Engineer: The target is a FeoA family protein from Dickeya: MTLEALAVGTQWRVLGFQKGSADYRKRLLALGVTPGVEFSVSRVAPLGDPIELRLRGASISVRKGEAQILILEKC

The starting antibody Fv, numbered sequentially along each chain, is: VH: DVQLKQSGSSLVQPSQSLSVTCTVSGFSLTKSGIHWVRQSPGKGLEWLGVIYHDGKTDYNAAFISRLSITKDNSKSQVFFKMNSLQARDTAIYYCARDNVGGYTAFGMDYWGQGTSVTVSS VL: DIQVTQTPSSLSASLGGKVTITCKTSQDIYKLLAWYQHKPGKGPRLLIHYASTLQPGIPSRFSGSGSGRDYSFSISNLEPEDIATYYCLQELDDDTFGGGTKLEIK

Co-folded model of the target and the binder:
């Protein structure tokens, strides 16, 4: 999945994580980005970083590097 | 018909290297990761490492200095090599499929038959 | 770095009974835990992933639960085919198996 695919207004379901950095996985999990959760992309800052996600009725910001470890399915 | 087929048993002298080939069928190595796990007397199951669909690897920190996992996608083969074996490395070594390219939430769903390795003491 | 403590190390139970095995982790693993059955001469069999999700084809008498650092696995209505060693596996960082639980039928 490329970062261009995470365009404003698109919806996604989290399938899992690449095993790269455990720190990135832990931060995403702590923010509620867990397997099975659905989110929409509400904002992308200039240069693609950070990316604002809407999930579980709240907004969170994730960095480009964090988003790249997600395994996603488009809704 | 997902299958993982491993090369046969080995008797290894101390300080020698172990090489095991895992040949897969029914799925593509470009879409799934392959883990290596061993079962030793007294320790049970122990995770050794993984090669992902894209060729990246992660190794158990206790083995990283002597472990190498590589693959050939076109031959559907994964190659496991461990150096400097000692008696404590006597175990059955398994390869196992990581569902969908490295998903941590789905476990290792298909396993090879195991390769019995004995290190003479 | 993530330590997994599986208890008990062995169990003896009667046919038709129920057993429960626990795994505790040194840190929150966010339900990234699987349960495996291992019989001599065969590769391990994945029973449960994501703490509680049953693999296709696995009987519903197998169940898992838990969150955070505390996870449980149960087999109800024990059958002779359930004689095996059972392992949990944490998948948050550098997969770590529990020490295993050998189940025997008396």
């Amino acid at each position: 999945m490329t970062l261009e695919a995470l365009a404003v207004g698109t919806q996604w379901r989290v399938l899992g994580f690449q095993k790269g950095s455990a720190d990135y996985r832990k931060r995403l999990l702590a923010l509620g980005v867990t397997p099975g959760v659905e989110f929409s992309v509400s904002r992308v800052a200039p240069l693609g970083d950070p990316i604002e996600l809407r999930l579980r009725g709240a907004s969170i910001s994730v960095r480009k590097g964090e988003a790249q470890i997600l395994i996603l399915e488009k809704c | 018909d997902v299958q993982l087929k491993q090369s046969g048993s080995s008797l290894v002298q101390p300080s020698q290297s172990l090489s095991v080939t895992c040949t897969v069928s029914g799925f593509s190595l470009t879409k799934s990761g392959i883990h290596w796990v061993r079962q030793s007397p007294g320790k049970g199951l122990e995770w050794l490492g993984v090669i992902y669909h894209d060729g990246k690897t992660d190794y158990n920190a206790a083995f990283i200095s002597r472990l190498s996992i590589t693959k050939d996608n076109s031959k559907s083969q994964v190659f496991f090599k461990m150096n400097s074996l000692q008696a404590r490395d006597t175990a059955i070594y398994y390869c196992a499929r990581d569902n969908v390219g490295g998903y941590t939430a789905f476990g290792m769903d298909y396993w090879g038959q195991g390769t019995s390795v004995t290190v003479s003491s | 770095d993530i330590q997994v403590t599986q208890t008990p190390s062995s169990l003896s139970a009667s046919l038709g009974g129920k057993v429960t095995i626990t795994c505790k982790t040194s840190q929150d693993i966010y339900k990234l835990l699987a349960w495996y059955q291992h019989k001599p001469g065969k590769g391990p069999r994945l029973l449960i992933h994501y703490a509680s999700t049953l693999q296709p084809g696995i009987p519903s008498r197998f169940s898992g639960s838990g969150s955070g650092r505390d996870y449980s696995f149960s087999i109800s209505n024990l059958e002779p085919e359930d004689i095996a060693t059972y392992y949990c596996l944490q998948e948050l960082d550098d997969d770590t198996f529990g020490g295993g639980t050998k189940l025997e039928i008396k």

Analyst: All structures and outcomes here are model predictions, untested by experiment.

Engineer: The first change is heavy Tyr52Asn, in CDR-H2, where the tyrosine rests against target Lys19. Does this design bind better?

Analyst: Yes, it is predicted to, and it becomes the reference. Asparagine keeps that contact and adds a hydrogen bond to the lysine's backbone. Heavy His35, His53 and Asp58 now meet target Lys19, Gln18 and Gly20 respectively, though heavy Tyr103 leaves target Leu15. The smaller side chain probably lets this target loop settle closer.

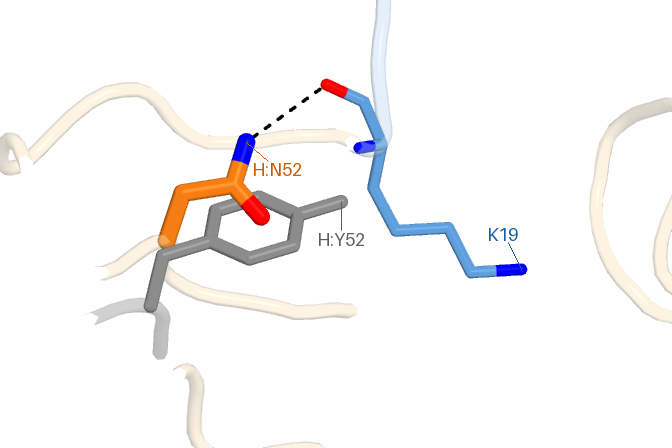
Heavy Tyr52Asn beside target Lys19, with the old side chain gray, the new one orange and the target blue. These views use one predicted model apiece and draw its polar contacts as dashes; the discussion ignores those that don't recur across predictions.

Engineer: Next come heavy Val100Trp and light Gln27Leu. The CDR-H3 valine contacts target Ile71, and the CDR-L1 glutamine grazes target Lys26. How is the favourability of binding affected?

Analyst: It goes down sharply in the prediction, and no reliable pose emerges. Tryptophan may be too bulky for the valine's space, but neither change is isolated.

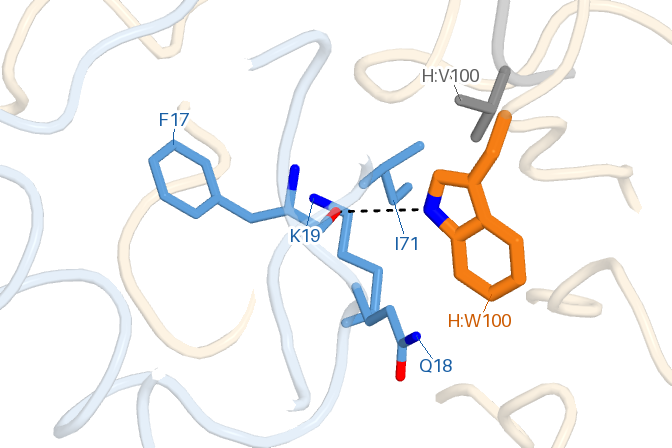
Heavy Val100Trp with target Phe17, Gln18, Lys19 and Ile71.

Engineer: Light Asp93, in CDR-L3, lies against target Ala22 and Lys26 and forms a salt bridge with the lysine. Any binding benefit from Asp93Lys?

Analyst: None; it's a predicted liability. Of those contacts, only target Ala22 remains. Reversing the charge likely trades attraction to the target helix for repulsion.

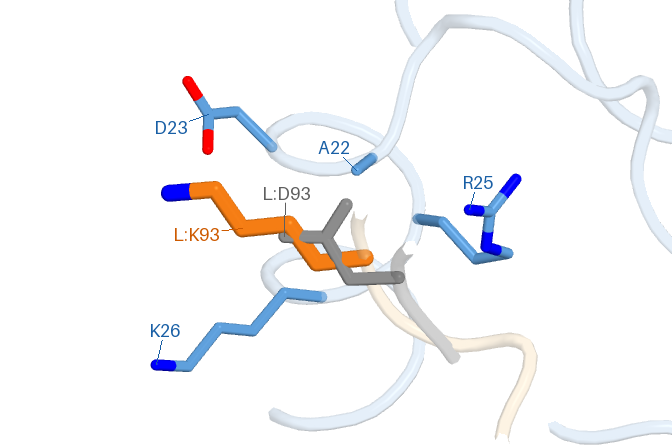
Light Asp93Lys with target Ala22, Asp23, Arg25 and Lys26.

Engineer: Its neighbour, light Leu92, contacts target Lys26 and hydrogen-bonds through its own backbone to target Arg25. What happens to binding with Leu92Glu?

Analyst: It is expected to fall a long way. There is no trustworthy pose to inspect, but nearby positive charges apparently can't compensate for replacing leucine's nonpolar surface with an acid.

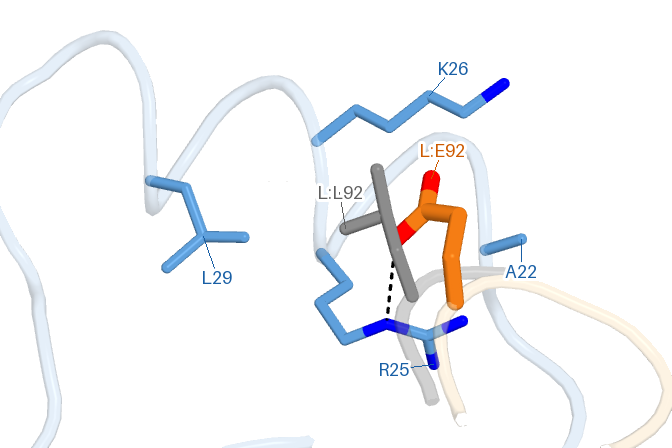
Light Leu92Glu with target Ala22, Arg25, Lys26 and Leu29.

Engineer: In the same loop, light Glu91 only brushes target Lys19 and Arg25. Would you keep Glu91Asp or drop it?

Analyst: Drop it; predicted binding suffers. Aspartate forms a salt bridge with target Lys19, but heavy Asp58 loses target Gly20. The shorter acid may gain its ion pair at the expense of the fit nearby.

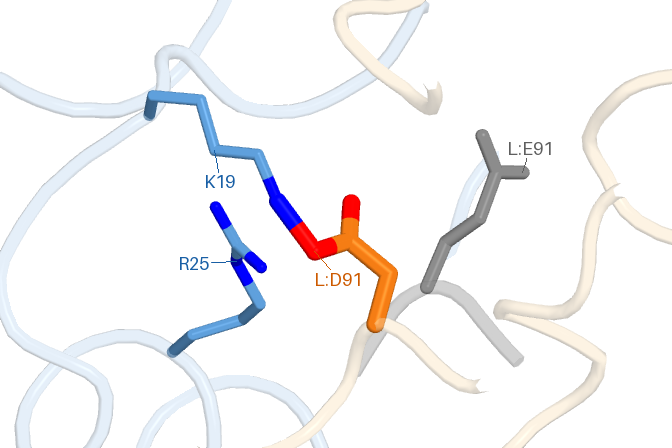
Light Glu91Asp with target Lys19 and Arg25.

Engineer: Heavy Asp54, in CDR-H2, skims target Gln18, and heavy Gly102, in CDR-H3, skims target Leu15. Is Asp54Trp with Gly102Ile a gain or a loss?

Analyst: A loss, by the prediction. Both larger side chains still hardly reach the target. Heavy Lys56 picks up target Gly20 and a hydrogen bond to target Ser21, while heavy Asn52 loses its packing against target Lys19. The added bulk may disturb that fit while burying little, though either change could be responsible.

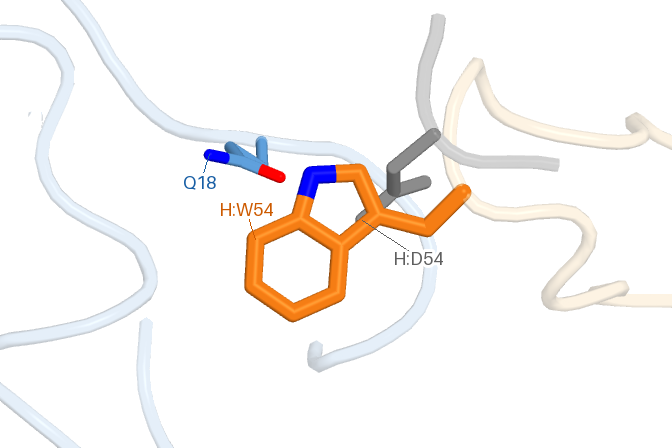
Heavy Asp54Trp with target Gln18.

Engineer: Back to light Asp93, with its contact to target Ala22 and salt bridge to target Lys26. Does Asp93Ala bind better?

Analyst: No, modelled binding is worse. The pose shifts, leaving alanine in faint contact with target Lys19 and Arg25. Light Tyr30 gains target Thr34 and Pro35, and light Leu92 swaps target Lys26 for Leu29. Heavy His53 and Phe106 lose target Gln18 and Pro35 respectively. Since both alanine and lysine fare worse here, the salt bridge itself probably matters.

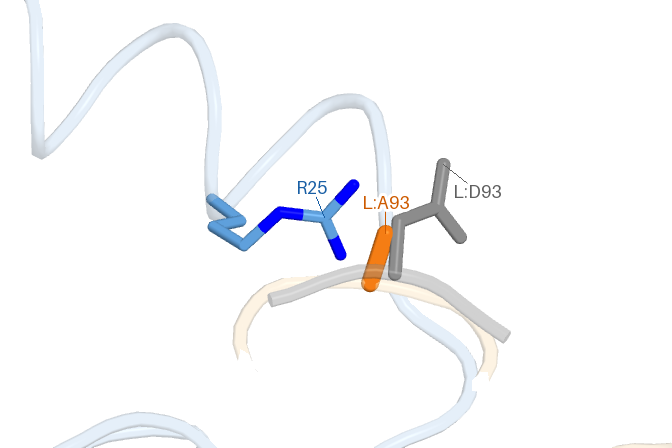
Light Asp93Ala near target Arg25, with the old binder laid onto the new pose.

Engineer: Heavy His35, in CDR-H1, touches target Lys19, and heavy His53, in CDR-H2, touches target Gln18. How do His35Arg and His53Asp together affect the favourability of binding?

Analyst: It is computed to go up, making this the reference. Heavy Asp53 and Asp54 both hydrogen-bond to target Gln18, heavy Asn52 packs against it, and heavy Thr104 reaches target Pro35. The arginine contacts target Lys19 despite their like charges. The polar network around the glutamine may outweigh that repulsion, but neither change can take the credit alone.

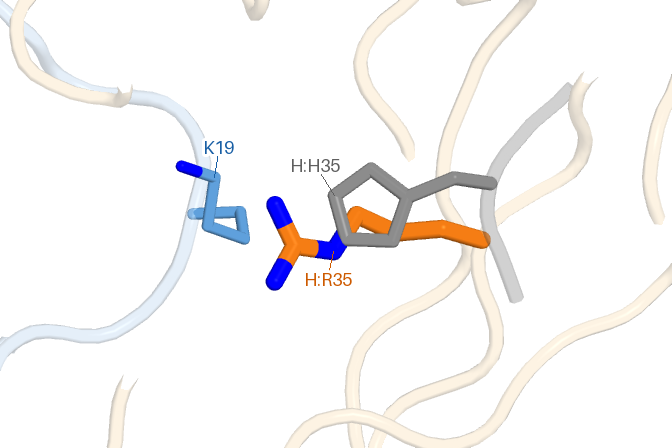
Heavy His35Arg with target Lys19.

Engineer: Light Leu33, in CDR-L1, has no lasting contact with the target. Any benefit from Leu33Val?

Analyst: No predicted benefit, no harm, so the reference stands. Valine doesn't engage the target either, which may be why. The hydrogen bond from heavy Asp53 to target Gln18 disappears at no evident cost.

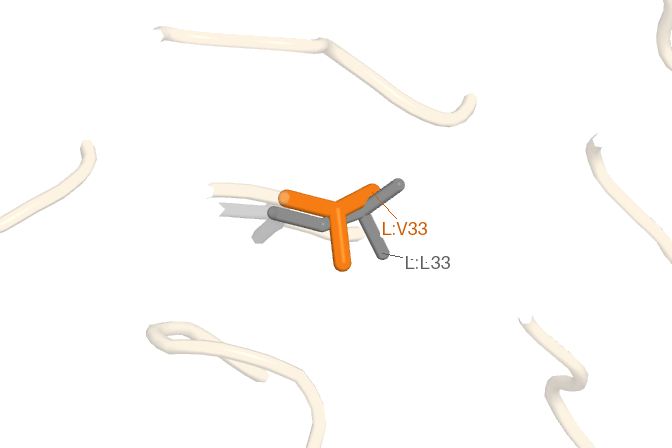
Light Leu33Val, with no target residue close enough to draw.

Engineer: Light Tyr50, in CDR-L2, sits against target Pro35. What happens to binding with Tyr50Gly?

Analyst: It is predicted to drop steeply. Glycine holds no steady contact, and heavy Asn52 and Phe106 lose target Gln18 and Phe17 respectively. Aromatic rings pack well against proline, and removing this one seems to loosen the wider interface.

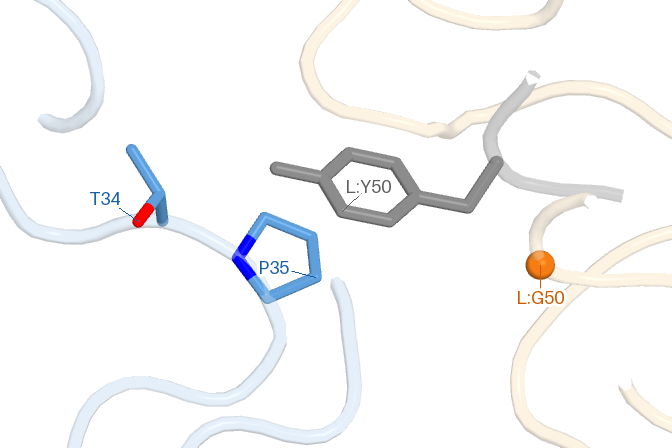
Light Tyr50Gly with target Thr34 and Pro35.

Engineer: Heavy Asp54 now hydrogen-bonds to target Gln18, and heavy Gly102 grazes target Leu15 and Glu73. Keep or drop Asp54His with Gly102Met?

Analyst: Drop it; computed binding suffers. Histidine preserves the hydrogen bond, and methionine only brushes target Glu73. However, heavy Asn52 and Asp53 lose their contacts with target Gln18, and heavy Thr104 loses target Pro35. Those losses together may explain it, without showing which change is at fault.

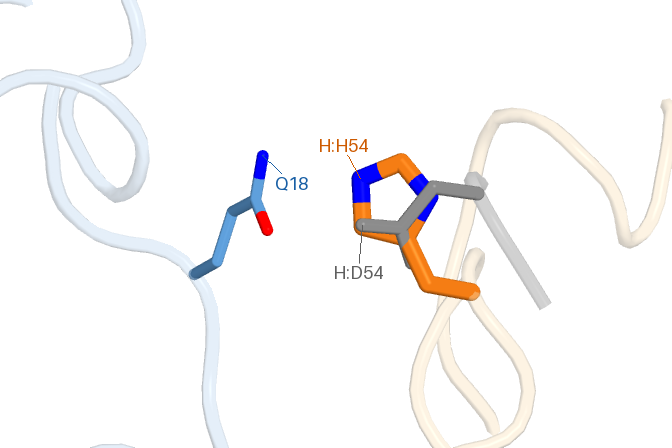
Heavy Asp54His with target Gln18.

Engineer: Take heavy Gly102Ser alone, at that same glancing contact with target Leu15 and Glu73. Gain or loss?

Analyst: Seemingly neither; the prediction is a wash, and the reference stays. Serine touches both just as lightly. Heavy Asp53 loses its bond to target Gln18 and heavy Thr104 leaves target Pro35, so those two contacts appear dispensable.

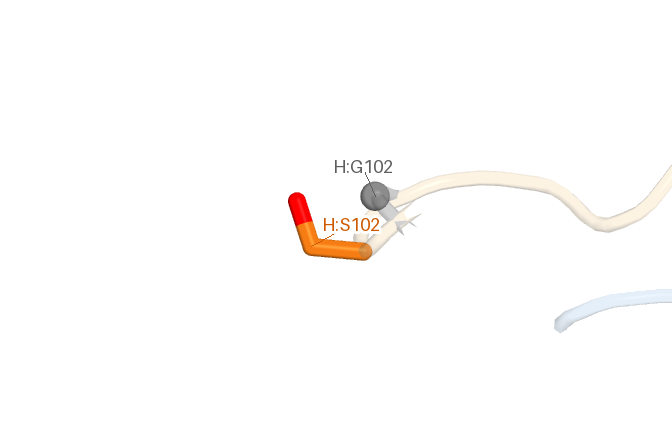
Heavy Gly102Ser, with no target residue near enough to show.

Engineer: Heavy Phe106, in CDR-H3, covers target Gly16, Phe17 and Pro35, while light Tyr30, in CDR-L1, meets target Leu29. Does the design bind better with heavy Phe106Val and light Tyr30Leu?

Analyst: No, it is predicted to bind worse. Valine scarcely reaches target Pro35. The new leucine holds target Leu29, joined by light Leu32, but light Asp93 loses its packing against target Lys26. Valine may be too short, though the light change could also contribute.

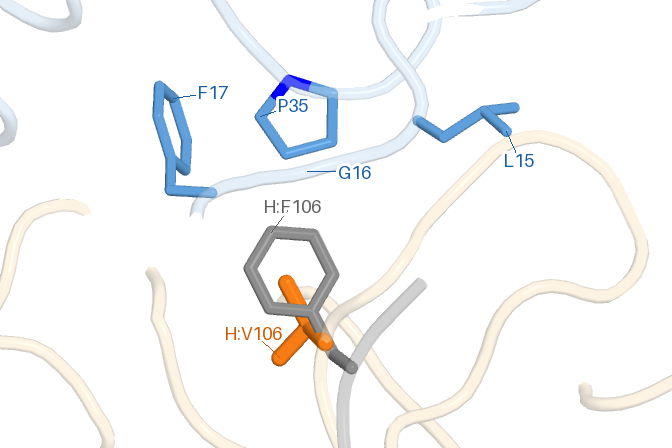
Heavy Phe106Val with target Leu15, Gly16, Phe17 and Pro35.

Engineer: Heavy Ala105, in CDR-H3, touches target Ile71 and shares a backbone-to-backbone hydrogen bond with target Leu15. How does Ala105Leu affect the favourability of binding?

Analyst: It goes down in the model. Leucine gives up both contacts for target Phe17. Heavy Val50 loses target Lys19, and heavy Asn52 loses both target Gln18 and its bond to the target Lys19 backbone. The larger side chain probably pushes CDR-H3 off the target strand.

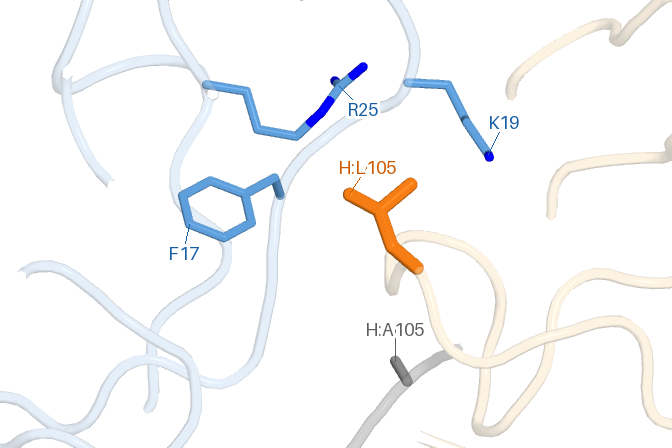
Heavy Ala105Leu with target Phe17, Lys19 and Arg25, the old binder overlaid on the new pose.

Engineer: Any benefit from heavy Phe106Leu alone, replacing the ring that lies on target Gly16, Phe17 and Pro35?

Analyst: Yes, a predicted benefit, and this becomes the reference. Leucine retains only target Pro35, so the contacts don't explain the gain. It may fit more easily than phenylalanine while reaching farther than valine.

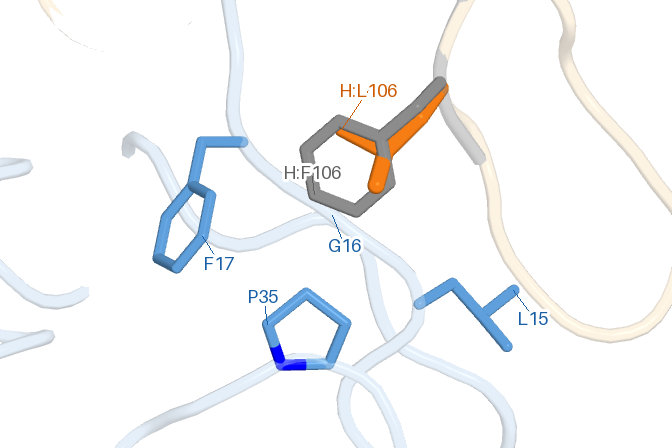
Heavy Phe106Leu with target Leu15, Gly16, Phe17 and Pro35.

Engineer: Heavy Ala105 now nestles against target Leu15 and Ile71, with its backbone bond intact. What happens to binding with Ala105Pro?

Analyst: It is expected to fall sharply. Proline touches target Leu15 and Gly16, but the hydrogen bond is gone, and heavy Leu106 loses target Pro35. Proline lacks an amide hydrogen and restricts the backbone, either of which could spoil pairing with the strand.

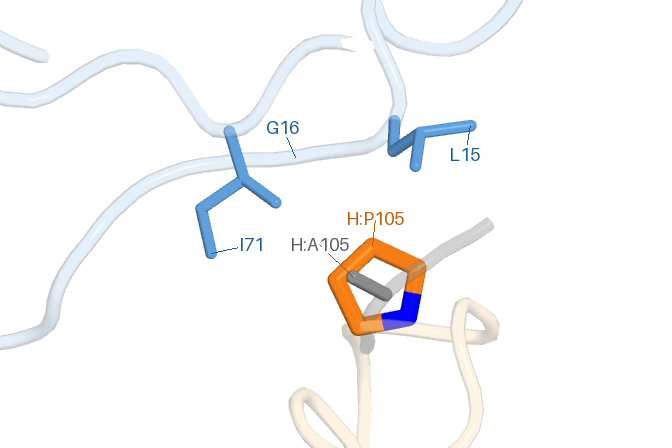
Heavy Ala105Pro with target Leu15, Gly16 and Ile71.

Engineer: Light Tyr50Val replaces the ring on target Pro35 with a small branched side chain. Keep it or drop it?

Analyst: Drop it; predicted binding suffers badly. Valine still touches the proline, and light Glu91 gains a backbone hydrogen bond to target Lys19, so the contacts alone don't account for it. Together with the glycine result, this suggests a need for tyrosine's broad ring.

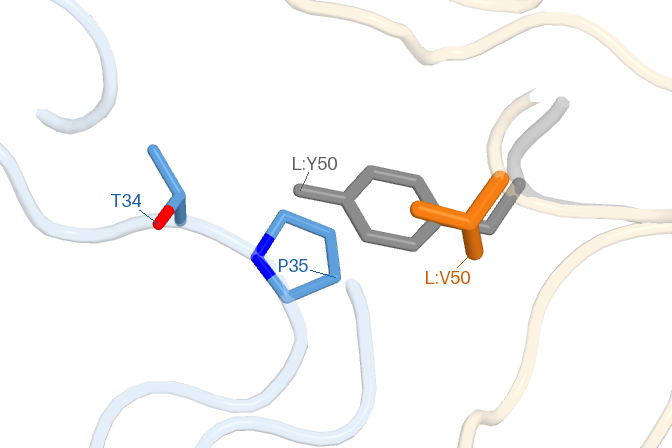
Light Tyr50Val with target Thr34 and Pro35.

Engineer: Which design is best overall?

Analyst: The one carrying heavy His35Arg, Tyr52Asn, His53Asp and Phe106Leu, with the light chain unchanged. It is predicted to bind far better than the start, with a confidently modelled interface: VH: DVQLKQSGSSLVQPSQSLSVTCTVSGFSLTKSGIRWVRQSPGKGLEWLGVINDDGKTDYNAAFISRLSITKDNSKSQVFFKMNSLQARDTAIYYCARDNVGGYTALGMDYWGQGTSVTVSS VL: DIQVTQTPSSLSASLGGKVTITCKTSQDIYKLLAWYQHKPGKGPRLLIHYASTLQPGIPSRFSGSGSGRDYSFSISNLEPEDIATYYCLQELDDDTFGGGTKLEIK

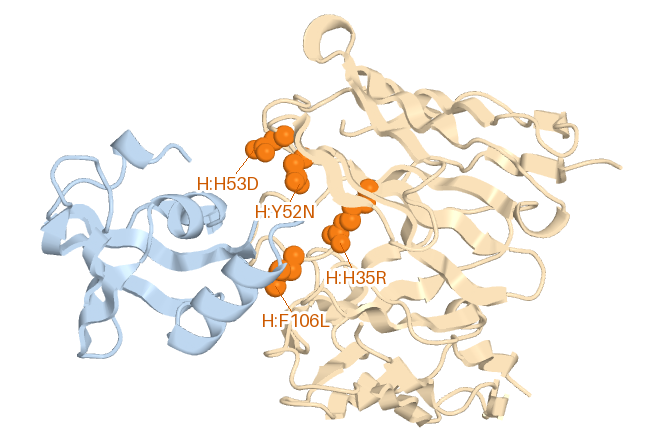
The whole final complex, with the target pale blue, the binder pale orange and the changed side chains as orange spheres.

Engineer: What does this target want from a binder?

Analyst: Around target Gln18 and Lys19, the predictions favour compact hydrogen-bonding partners: heavy Asn52, Asp53 and Asp54. Light Glu91 and Asp95 supply salt bridges to the lysine. Heavy Arg35 and Asp53 are supported only as a pair.

Along the target strand, they favour small heavy Ala105, its backbone bonded to target Leu15. At target Pro35, they favour aromatic light Tyr50 and medium-sized, nonpolar heavy Leu106. On the target helix, they favour nonpolar light Leu92 and acidic light Asp93 against target Lys26.

They argue against shrinking light Tyr50, shortening light Glu91, making light Leu92 acidic, removing the negative charge of light Asp93, or replacing heavy Ala105 with leucine or proline. Extra bulk at heavy positions 54, 100 and 102 also looks unhelpful, although that evidence comes only from paired changes.